Engineer: The target is a 4'-phosphopantetheinyl transferase domain-containing protein from Saccharomycetales.

Target sequence: MTNHIILGIGTDLIRLSRFTKIIQKNGLSSNYISKFSKRILNEKFELIKFDNFKQKNDINMCSKILTSSWSSKEALFKTLDLKDQKLFNFNQWYKINDINGKPIINNLDYIQSYPNEQFLLTLSDDGDYLTSIVLRIKKV

Starting minibinder: MIEYTLRSMLDQMEILIEFPPEEARRRKEEIVAEVRRRAGPGNGDAQIFIRHLVLIFDSLYSDD

This is the structural model for those sequences.
Amino acid sequence: MTNHIILGIGTDLIRLSRFTKIIQKNGLSSNYISKFSKRILNEKFELIKFDNFKQKNDINMCSKILTSSWSSKEALFKTLDLKDQKLFNFNQWYKINDINGKPIINNLDYIQSYPNEQFLLTLSDDGDYLTSIVLRIKKV
Amino acid sequence: MIEYTLRSMLDQMEILIEFPPEEARRRKEEIVAEVRRRAGPGNGDAQIFIRHLVLIFDSLYSDD
């Protein structure tokens, strides 16, 4: 039987409209939104999906991608030790769904440094609100 | 008063985007200076706040 200890828990609650307003003010195809998305989203695992919806001019889906990525990463950030919080960059972390649709948040460099740690993520949204919960655990 | 959280950094970015780039930069520098003054050199949360505000701001307003 494998044992795990809880190293931290983090939560976040945010309005989708905050990111929708940033997109609408600047324009979805603007250089501003291109740079903003690249700062928040992981290049390998998240940005391609965002850019696909951007090409379709789907503001709602682009806003949802940014909001869910930011919120899950802010919740994740709250679980980290101070030294790792100081090194934190949004776009080094990625939020994806596995083959069964289960949300995953991870960073390959972090797990290489801490191979016994794991993050559990769940999200929920209702109307304009999205919430994220992240549990940081360690296999002992 | 500015709390030293990632949420508060997003709040500041939302304010800064309302201004032209030159004014936004001045206001960002004022925020950084004020946070350093209030928090002092040993406040880890303030250091993290400043780092992320500067990184995101420079990404948005610098020419690549």
């Amino acid at each position: 039987m494998t044992n795990h200890i809880i190293l931290g828990i983090g939560t976040d609650l945010i309005r989708l409209s905050r990111f929708t307003k940033i997109i609408q003010k600047n324009g979805l195809s603007s250089n501003y939104i291109s740079k903003f998305s690249k700062r928040i989203l992981n290049e390998k695992f998240e940005l391609i999906k965002f850019d696909n919806f951007k090409q379709k001019n789907d503001i709602n889906m682009c806003s949802k991608i940014l909001t869910s990525s930011w919120s899950s990463k802010e919740a994740l950030f709250k679980t980290l030790d101070l030294k790792d919080q100081k090194l934190f960059n949004f776009n080094q972390w990625y939020k994806i769904n596995d083959i069964n649709g289960k949300p995953i948040i991870n960073n390959l460099d972090y797990i290489q440094s801490y191979p016994n740690e794991q993050f559990l993520l769940t999200l929920s949204d209702d109307g304009d609100y999205l919430t994220s919960i992240v549990l940081r655990i360690k296999k002992v | 008063m500015i709390e030293y959280t990632l949420r508060s950094m997003l709040d500041q970015m939302e304010i800064l985007i309302e201004f032209p780039p030159e004014e936004a930069r001045r206001r960002k520098e004022e925020i950084v200076a004020e946070v350093r003054r209030r928090a002092g050199p040993g406040n880890g949360d303030a250091q993290i706040f400043i780092r992320h505000l500067v990184l995101i701001f420079d990404s948005l307003y610098s020419d690549d």

Analyst: All structures and binding effects here are computed, and none has been tested experimentally.

Engineer: What does Arg7→Tyr do in the binder's first helix?

Analyst: Predicted affinity falls. Arg7 forms salt bridges with the target's Asp12 and Glu74 and a hydrogen bond to its Leu13 backbone. The tyrosine design has no reliable pose, but a neutral ring probably cannot replace a positive charge between those acids.

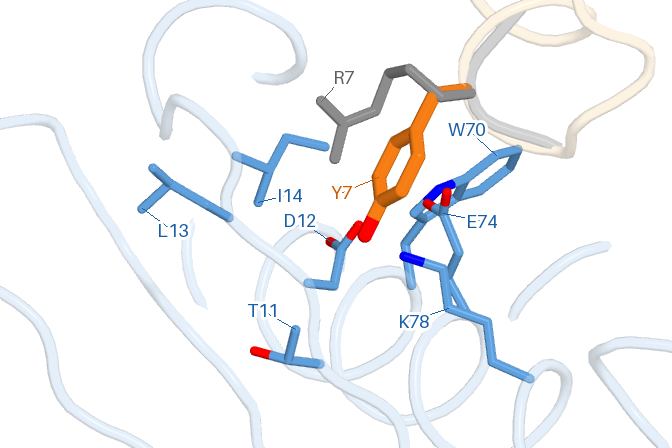
Arg7→Tyr is overlaid on the parent's pose, with the old side chain gray, the new one orange and target residues, including Asp12, Leu13 and Glu74, blue. Throughout, dashed lines are the polar contacts of just the one model drawn; the text counts only contacts that most of the models share.

Engineer: What about Leu55→Ile + Leu60→Phe in the third helix?

Analyst: The modelled interaction gets weaker. Leu55 only grazes the target's Arg39 and Asn89, while Leu60 rests against its Tyr32, Lys35 and Phe36. The new pose is uncertain. The ring may crowd that patch, or isoleucine may suit the helix less well, but the effects cannot be separated.

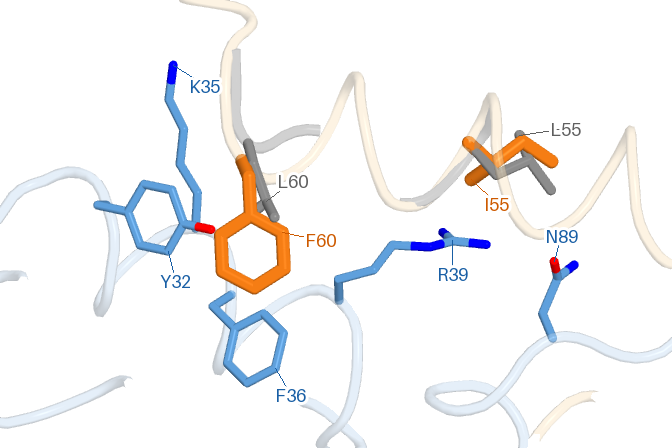
Leu55→Ile + Leu60→Phe is overlaid on the parent's pose beside target Tyr32, Lys35, Phe36, Arg39 and Asn89.

Engineer: And Asp11→Thr + Gly44→Ser?

Analyst: Predicted affinity rises sharply, and this becomes the parent sequence. In the first helix, Thr11 replaces a salt bridge to the target's Arg18 with a hydrogen bond, and binder Leu10 loses contact with that arginine. In the third, Ser44 meets target Leu82, where glycine had no consistent partner. Added packing or a steadier helix might help, but neither change can take the credit alone.

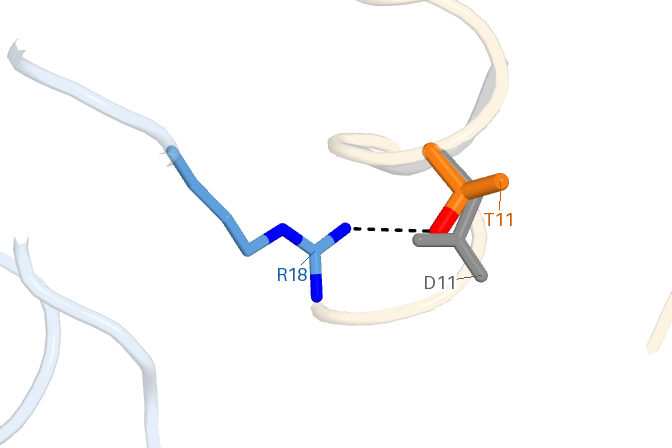
Asp11→Thr is shown with target Arg18.

Engineer: How does Leu60→Ala fare on that parent?

Analyst: The modelled interaction gets much weaker, with no dependable pose. This particular sequence seems to rely on leucine's reach across the target's Tyr32, Lys35 and Phe36.

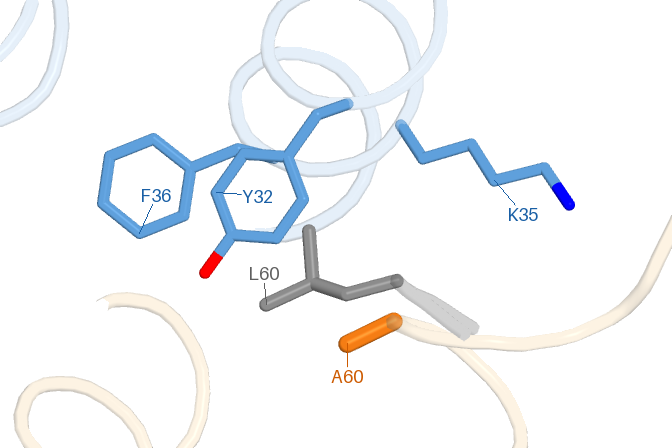
Leu60→Ala is shown with target Tyr32, Lys35 and Phe36.

Engineer: What happens with Met13→Leu in the first helix?

Analyst: Predicted affinity falls steeply. Met13 only brushes the target's Tyr32, and the new design cannot be placed reliably, so the contacts do not explain the loss.

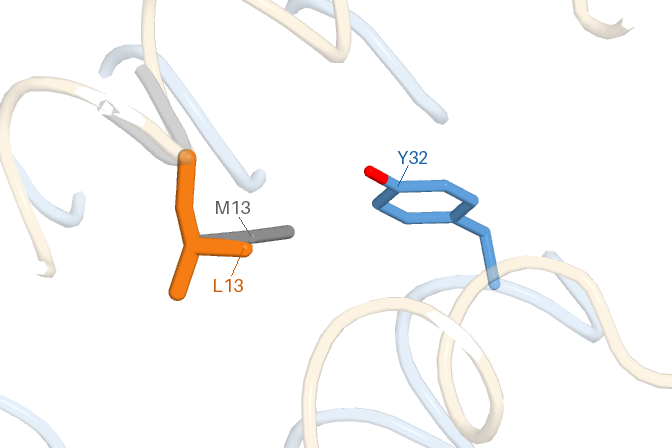
Met13→Leu is overlaid on the parent's pose near target Tyr32.

Engineer: And next door, Glu14→Gln?

Analyst: There is a large fall in predicted affinity. Glu14 makes a salt bridge with the target's Arg18. Glutamine is similar in size but neutral, which suggests that the charge matters, although its own contacts are unresolved.

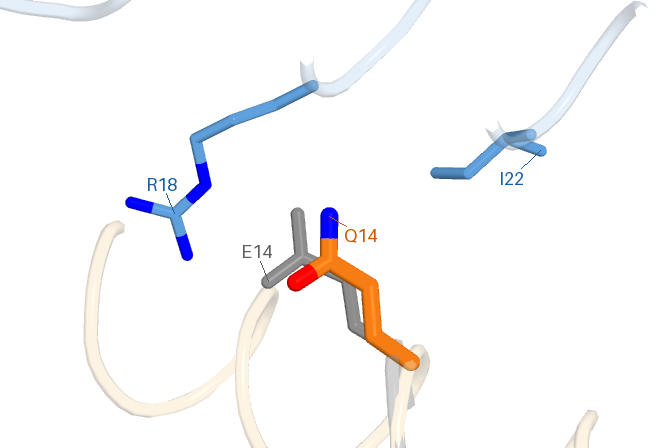
Glu14→Gln is overlaid on the parent's pose near target Arg18 and Ile22.

Engineer: What does Glu14→Tyr give?

Analyst: A much weaker modelled interaction. An aromatic ring can stack against arginine, but no convincing pose emerges. Both replacements remove the negative charge facing target Arg18, the likeliest shared cause.

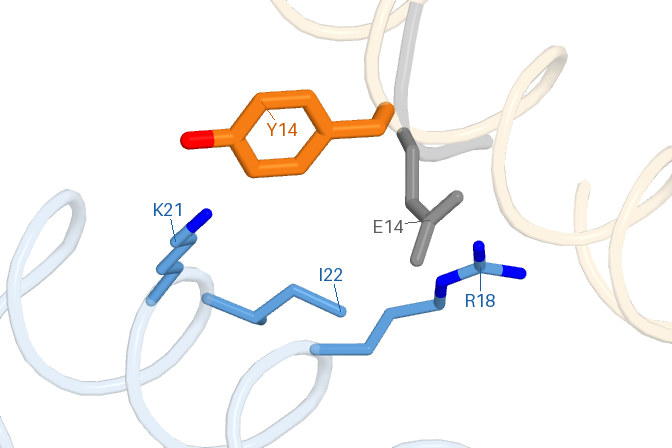
Glu14→Tyr is shown with target Arg18, Lys21 and Ile22.

Engineer: How about Gln47→Ala in the third helix?

Analyst: Predicted affinity falls a long way. Gln47 makes only glancing contact with the target's Lys86, and the alanine design has no settled placement. So slight a contact leaves the result unexplained.

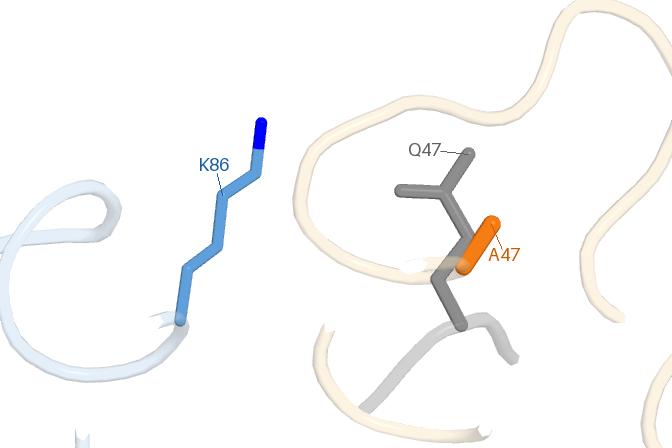
Gln47→Ala is overlaid on the parent's pose near target Lys86.

Engineer: What comes of Glu18→Asn + Ile56→Val?

Analyst: The modelled interaction becomes far weaker. In the parent sequence, Glu18 on the first helix pairs with target Lys25, and Ile56 on the third lies against target Trp70. The new pose is unclear, and losing the charge, shortening the hydrophobic side chain, or both could be responsible.

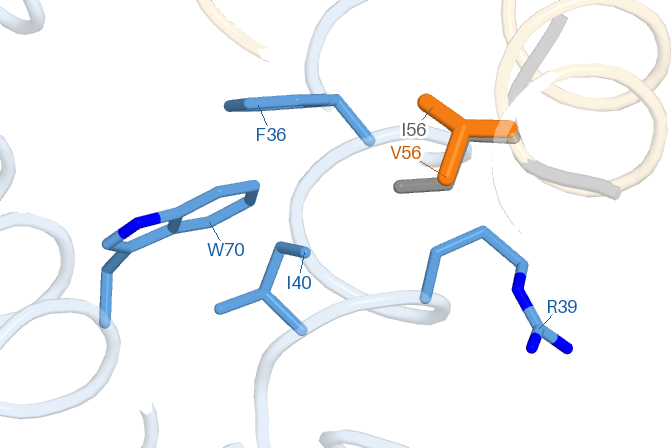
Ile56→Val is overlaid on the parent's pose among target Phe36, Arg39, Ile40 and Trp70.

Engineer: And Ser59→Glu, late in the third helix?

Analyst: Predicted affinity falls. Ser59 skims the target's Lys35 and Arg39, and glutamate leans on Lys35 without forming a salt bridge to either. Binder Leu10 and Met13 also gain contacts, with target Arg18 and Phe36 respectively, so the contacts do not account for the decline.

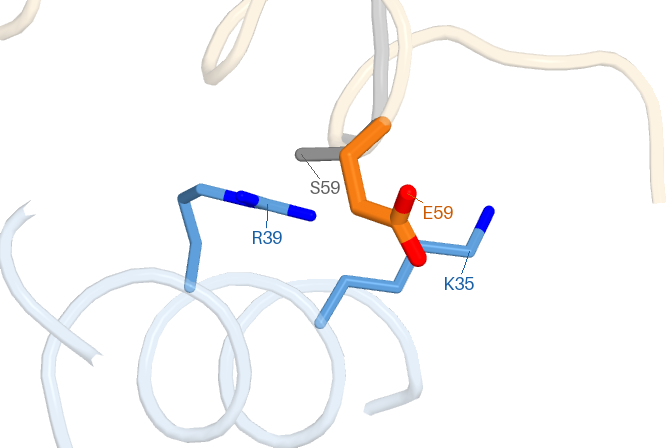
Ser59→Glu is shown with target Lys35 and Arg39.

Engineer: What does Arg7→Met do?

Analyst: It makes the modelled interaction much weaker, leaving no trustworthy pose. Methionine is long and flexible but, like tyrosine, cannot form salt bridges with the target's Asp12 and Glu74. That site appears to favor a positive charge, even with target Arg18 nearby.

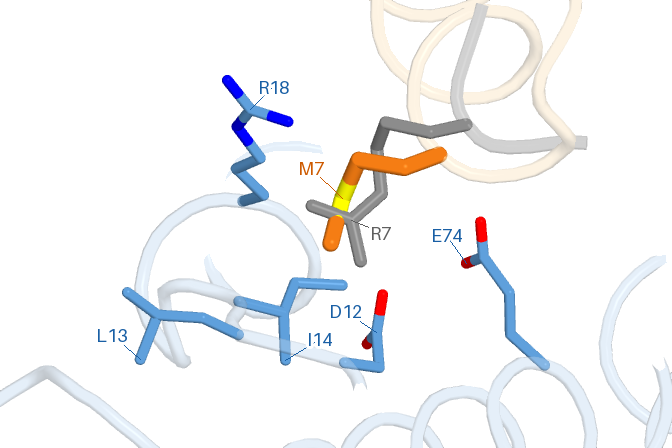
Arg7→Met is shown with target Asp12, Leu13, Ile14, Arg18 and Glu74.

Engineer: And Arg51→Ser in the third helix?

Analyst: Predicted affinity falls heavily. Arg51 reaches a target loop, hydrogen bonding to Asn89 and the backbone of Phe88. Serine's placement is uncertain, but it is probably too short to span that gap.

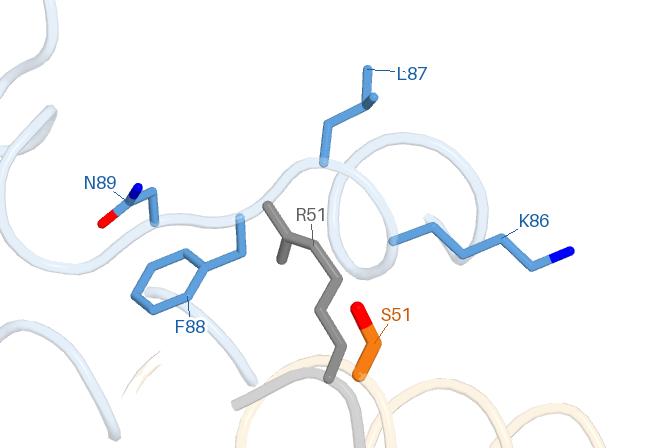
Arg51→Ser is shown with target Lys86, Leu87, Phe88 and Asn89.

Engineer: How does Ser59→Ala + Leu60→Ala compare?

Analyst: The modelled interaction is far weaker than the parent's, and the pose is unresolved. Trimming Leu60 where it meets target Tyr32, Lys35 and Phe36 is already costly in this sequence, so the design says little about the lightly engaged Ser59.

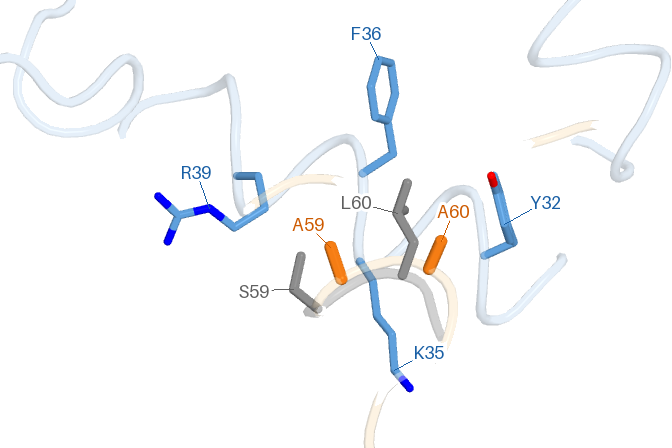
Ser59→Ala + Leu60→Ala is overlaid on the parent's pose beside target Tyr32, Lys35, Phe36 and Arg39.

Engineer: What about Ser8→Gly in the first helix?

Analyst: Predicted affinity rises, and the change joins the parent sequence. Neither residue keeps a consistent contact with the target, and glycine usually destabilizes helices, so the gain has no evident explanation.

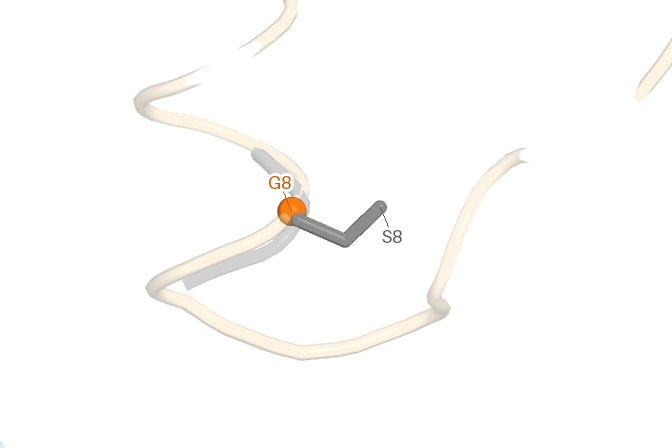
Ser8→Gly is shown with no target residue close enough to draw.

Engineer: And Met9→Val beside it?

Analyst: The modelled interaction gets stronger, so this change is also kept. Met9 lies against the target's Trp70. Valine gives up that contact, while binder Ile56 gains packing against target Phe36, Arg39 and Trp70. The smaller side chain may let the third helix settle onto this surface.

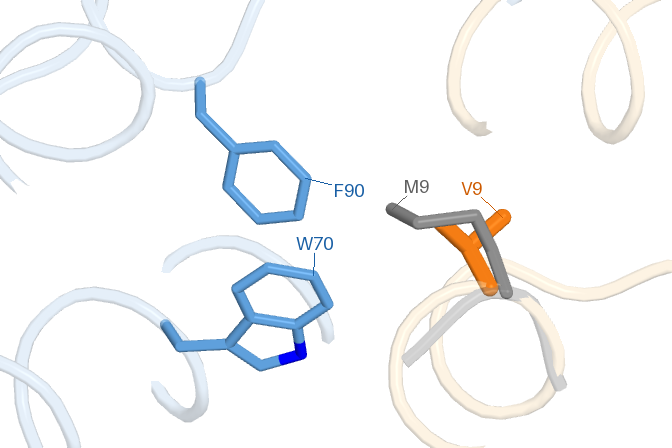
Met9→Val is shown with target Trp70 and Phe90.

Engineer: What does Leu60→Ala do in the current parent sequence?

Analyst: Predicted affinity now rises, and alanine is carried forward. It keeps contact with the target's Tyr32 and Phe36 but lets go of Lys35. Binder Ser59 gains a hydrogen bond to that lysine's backbone and packs against target Arg39, which binder Ile56 releases. The backbone of binder Ser62 switches its hydrogen bond from target Lys35 to Asn31.

Only Gly8 and Val9 distinguish this from the earlier Leu60→Ala design, so one or both reverse the effect, perhaps by altering how the helices sit on the target.

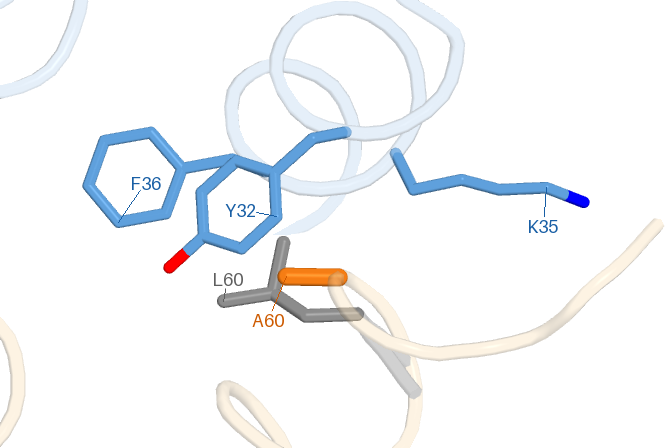
Leu60→Ala is shown beside target Tyr32, Lys35 and Phe36.

Engineer: How about Asp64→Gln in the binder's tail?

Analyst: Predicted affinity is about the same, and the parent sequence stays. Asp64 hardly reaches the target's Asn31 and Lys35, and glutamine has no regular partner. Binder Asp63 takes over from Ser62 in hydrogen bonding to target Asn31, possibly an even trade.

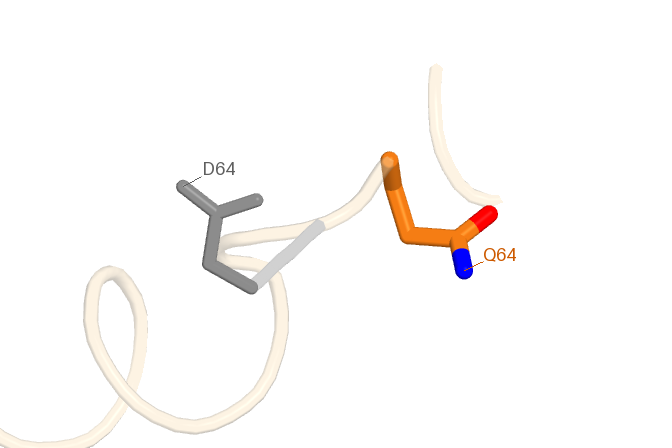
Asp64→Gln is shown with the old binder overlaid on the new pose and no target residue close enough to draw.

Engineer: And His52→Asn + Ser59→Ala in the third helix?

Analyst: The modelled interaction is essentially unchanged, so neither is kept. His52 packs against target Phe88 and hydrogen bonds to its backbone, whereas asparagine only grazes Phe88 and Phe90. Ala59 still meets target Arg39 but loses the bond to the Lys35 backbone, and binder Ser62 loses its bond to target Asn31. New packing between binder Arg51 and target Leu87 may compensate, or those bonds may contribute little.

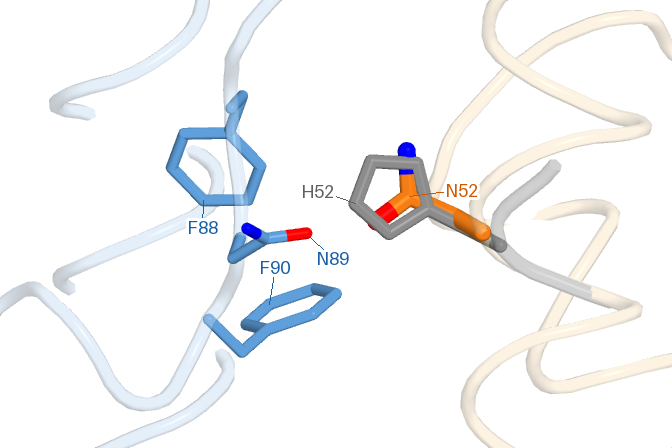
His52→Asn is shown with target Phe88, Asn89 and Phe90.

Engineer: What happens with Ile17→Met + Ala60→Leu?

Analyst: Predicted affinity holds roughly level, and the parent sequence stands. In the first helix, Met17 retains isoleucine's contacts with target Ile22 and Lys25 but loses Tyr32, while Leu60 regains target Lys35. Binder Ile56 recovers target Arg39, but binder Ser59 loses its contacts and Glu14 its packing against target Arg18. These shifts may cancel out.

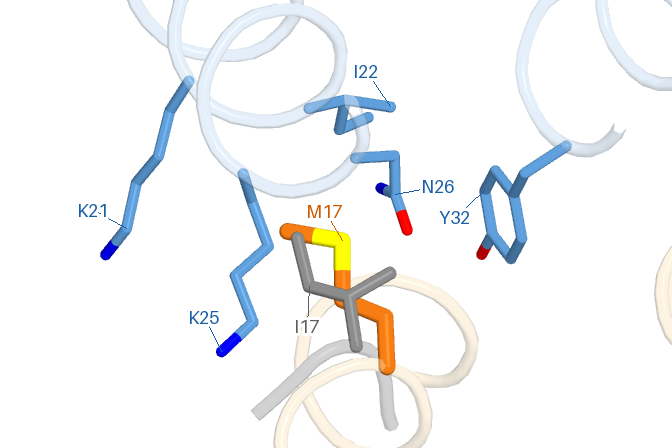
Ile17→Met is shown with target Lys21, Ile22, Lys25, Asn26 and Tyr32.

Engineer: Which design ranks highest overall?

Analyst: The one carrying Ser8→Gly + Met9→Val + Asp11→Thr + Gly44→Ser + Leu60→Ala. Its predicted affinity is far above that of the start, and its interface is modelled with confidence.

Its sequence: MIEYTLRGVLTQMEILIEFPPEEARRRKEEIVAEVRRRAGPGNSDAQIFIRHLVLIFDSAYSDD

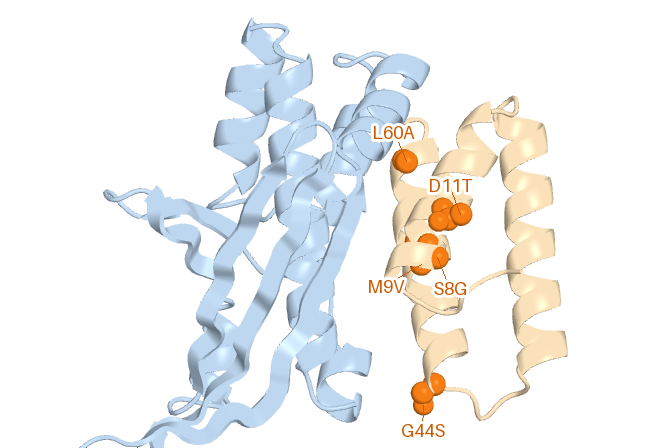
The whole complex is shown with the target pale blue, the binder pale orange and the side chains that differ from the start as orange spheres.

Engineer: What does this target want from a binder?

Analyst: The predictions favor long, charged side chains at specific sites: binder Arg7 between target Asp12 and Glu74, binder Glu14 against target Arg18, and binder Arg51 reaching target Asn89 and the backbones of Lys86 and Phe88. Binder Glu18 pairs with target Lys21 and Lys25, though no design isolates its role. The small polar Thr11 and Ser44 are favored as a pair on the binder.

Hydrophobic packing fills out the modelled interface. Binder Leu6 and Ile48 cover target Phe77, binder Leu10 and Ile56 meet target Trp70, and binder Ile17 and Tyr61 meet target Tyr32. That evidence comes mainly from contacts, since none is changed alone. Valine is favored over methionine at binder position 9, and alanine at 60 is favored with Gly8 and Val9 present.

The predictions argue against neutralizing binder positions 7 or 14, shortening Arg51, or placing glutamate at 59 just because basic residues lie nearby. They also favor keeping the binder's Met13 and Gln47 despite their sparse contacts. As position 60 shows, such preferences can depend on the rest of the sequence.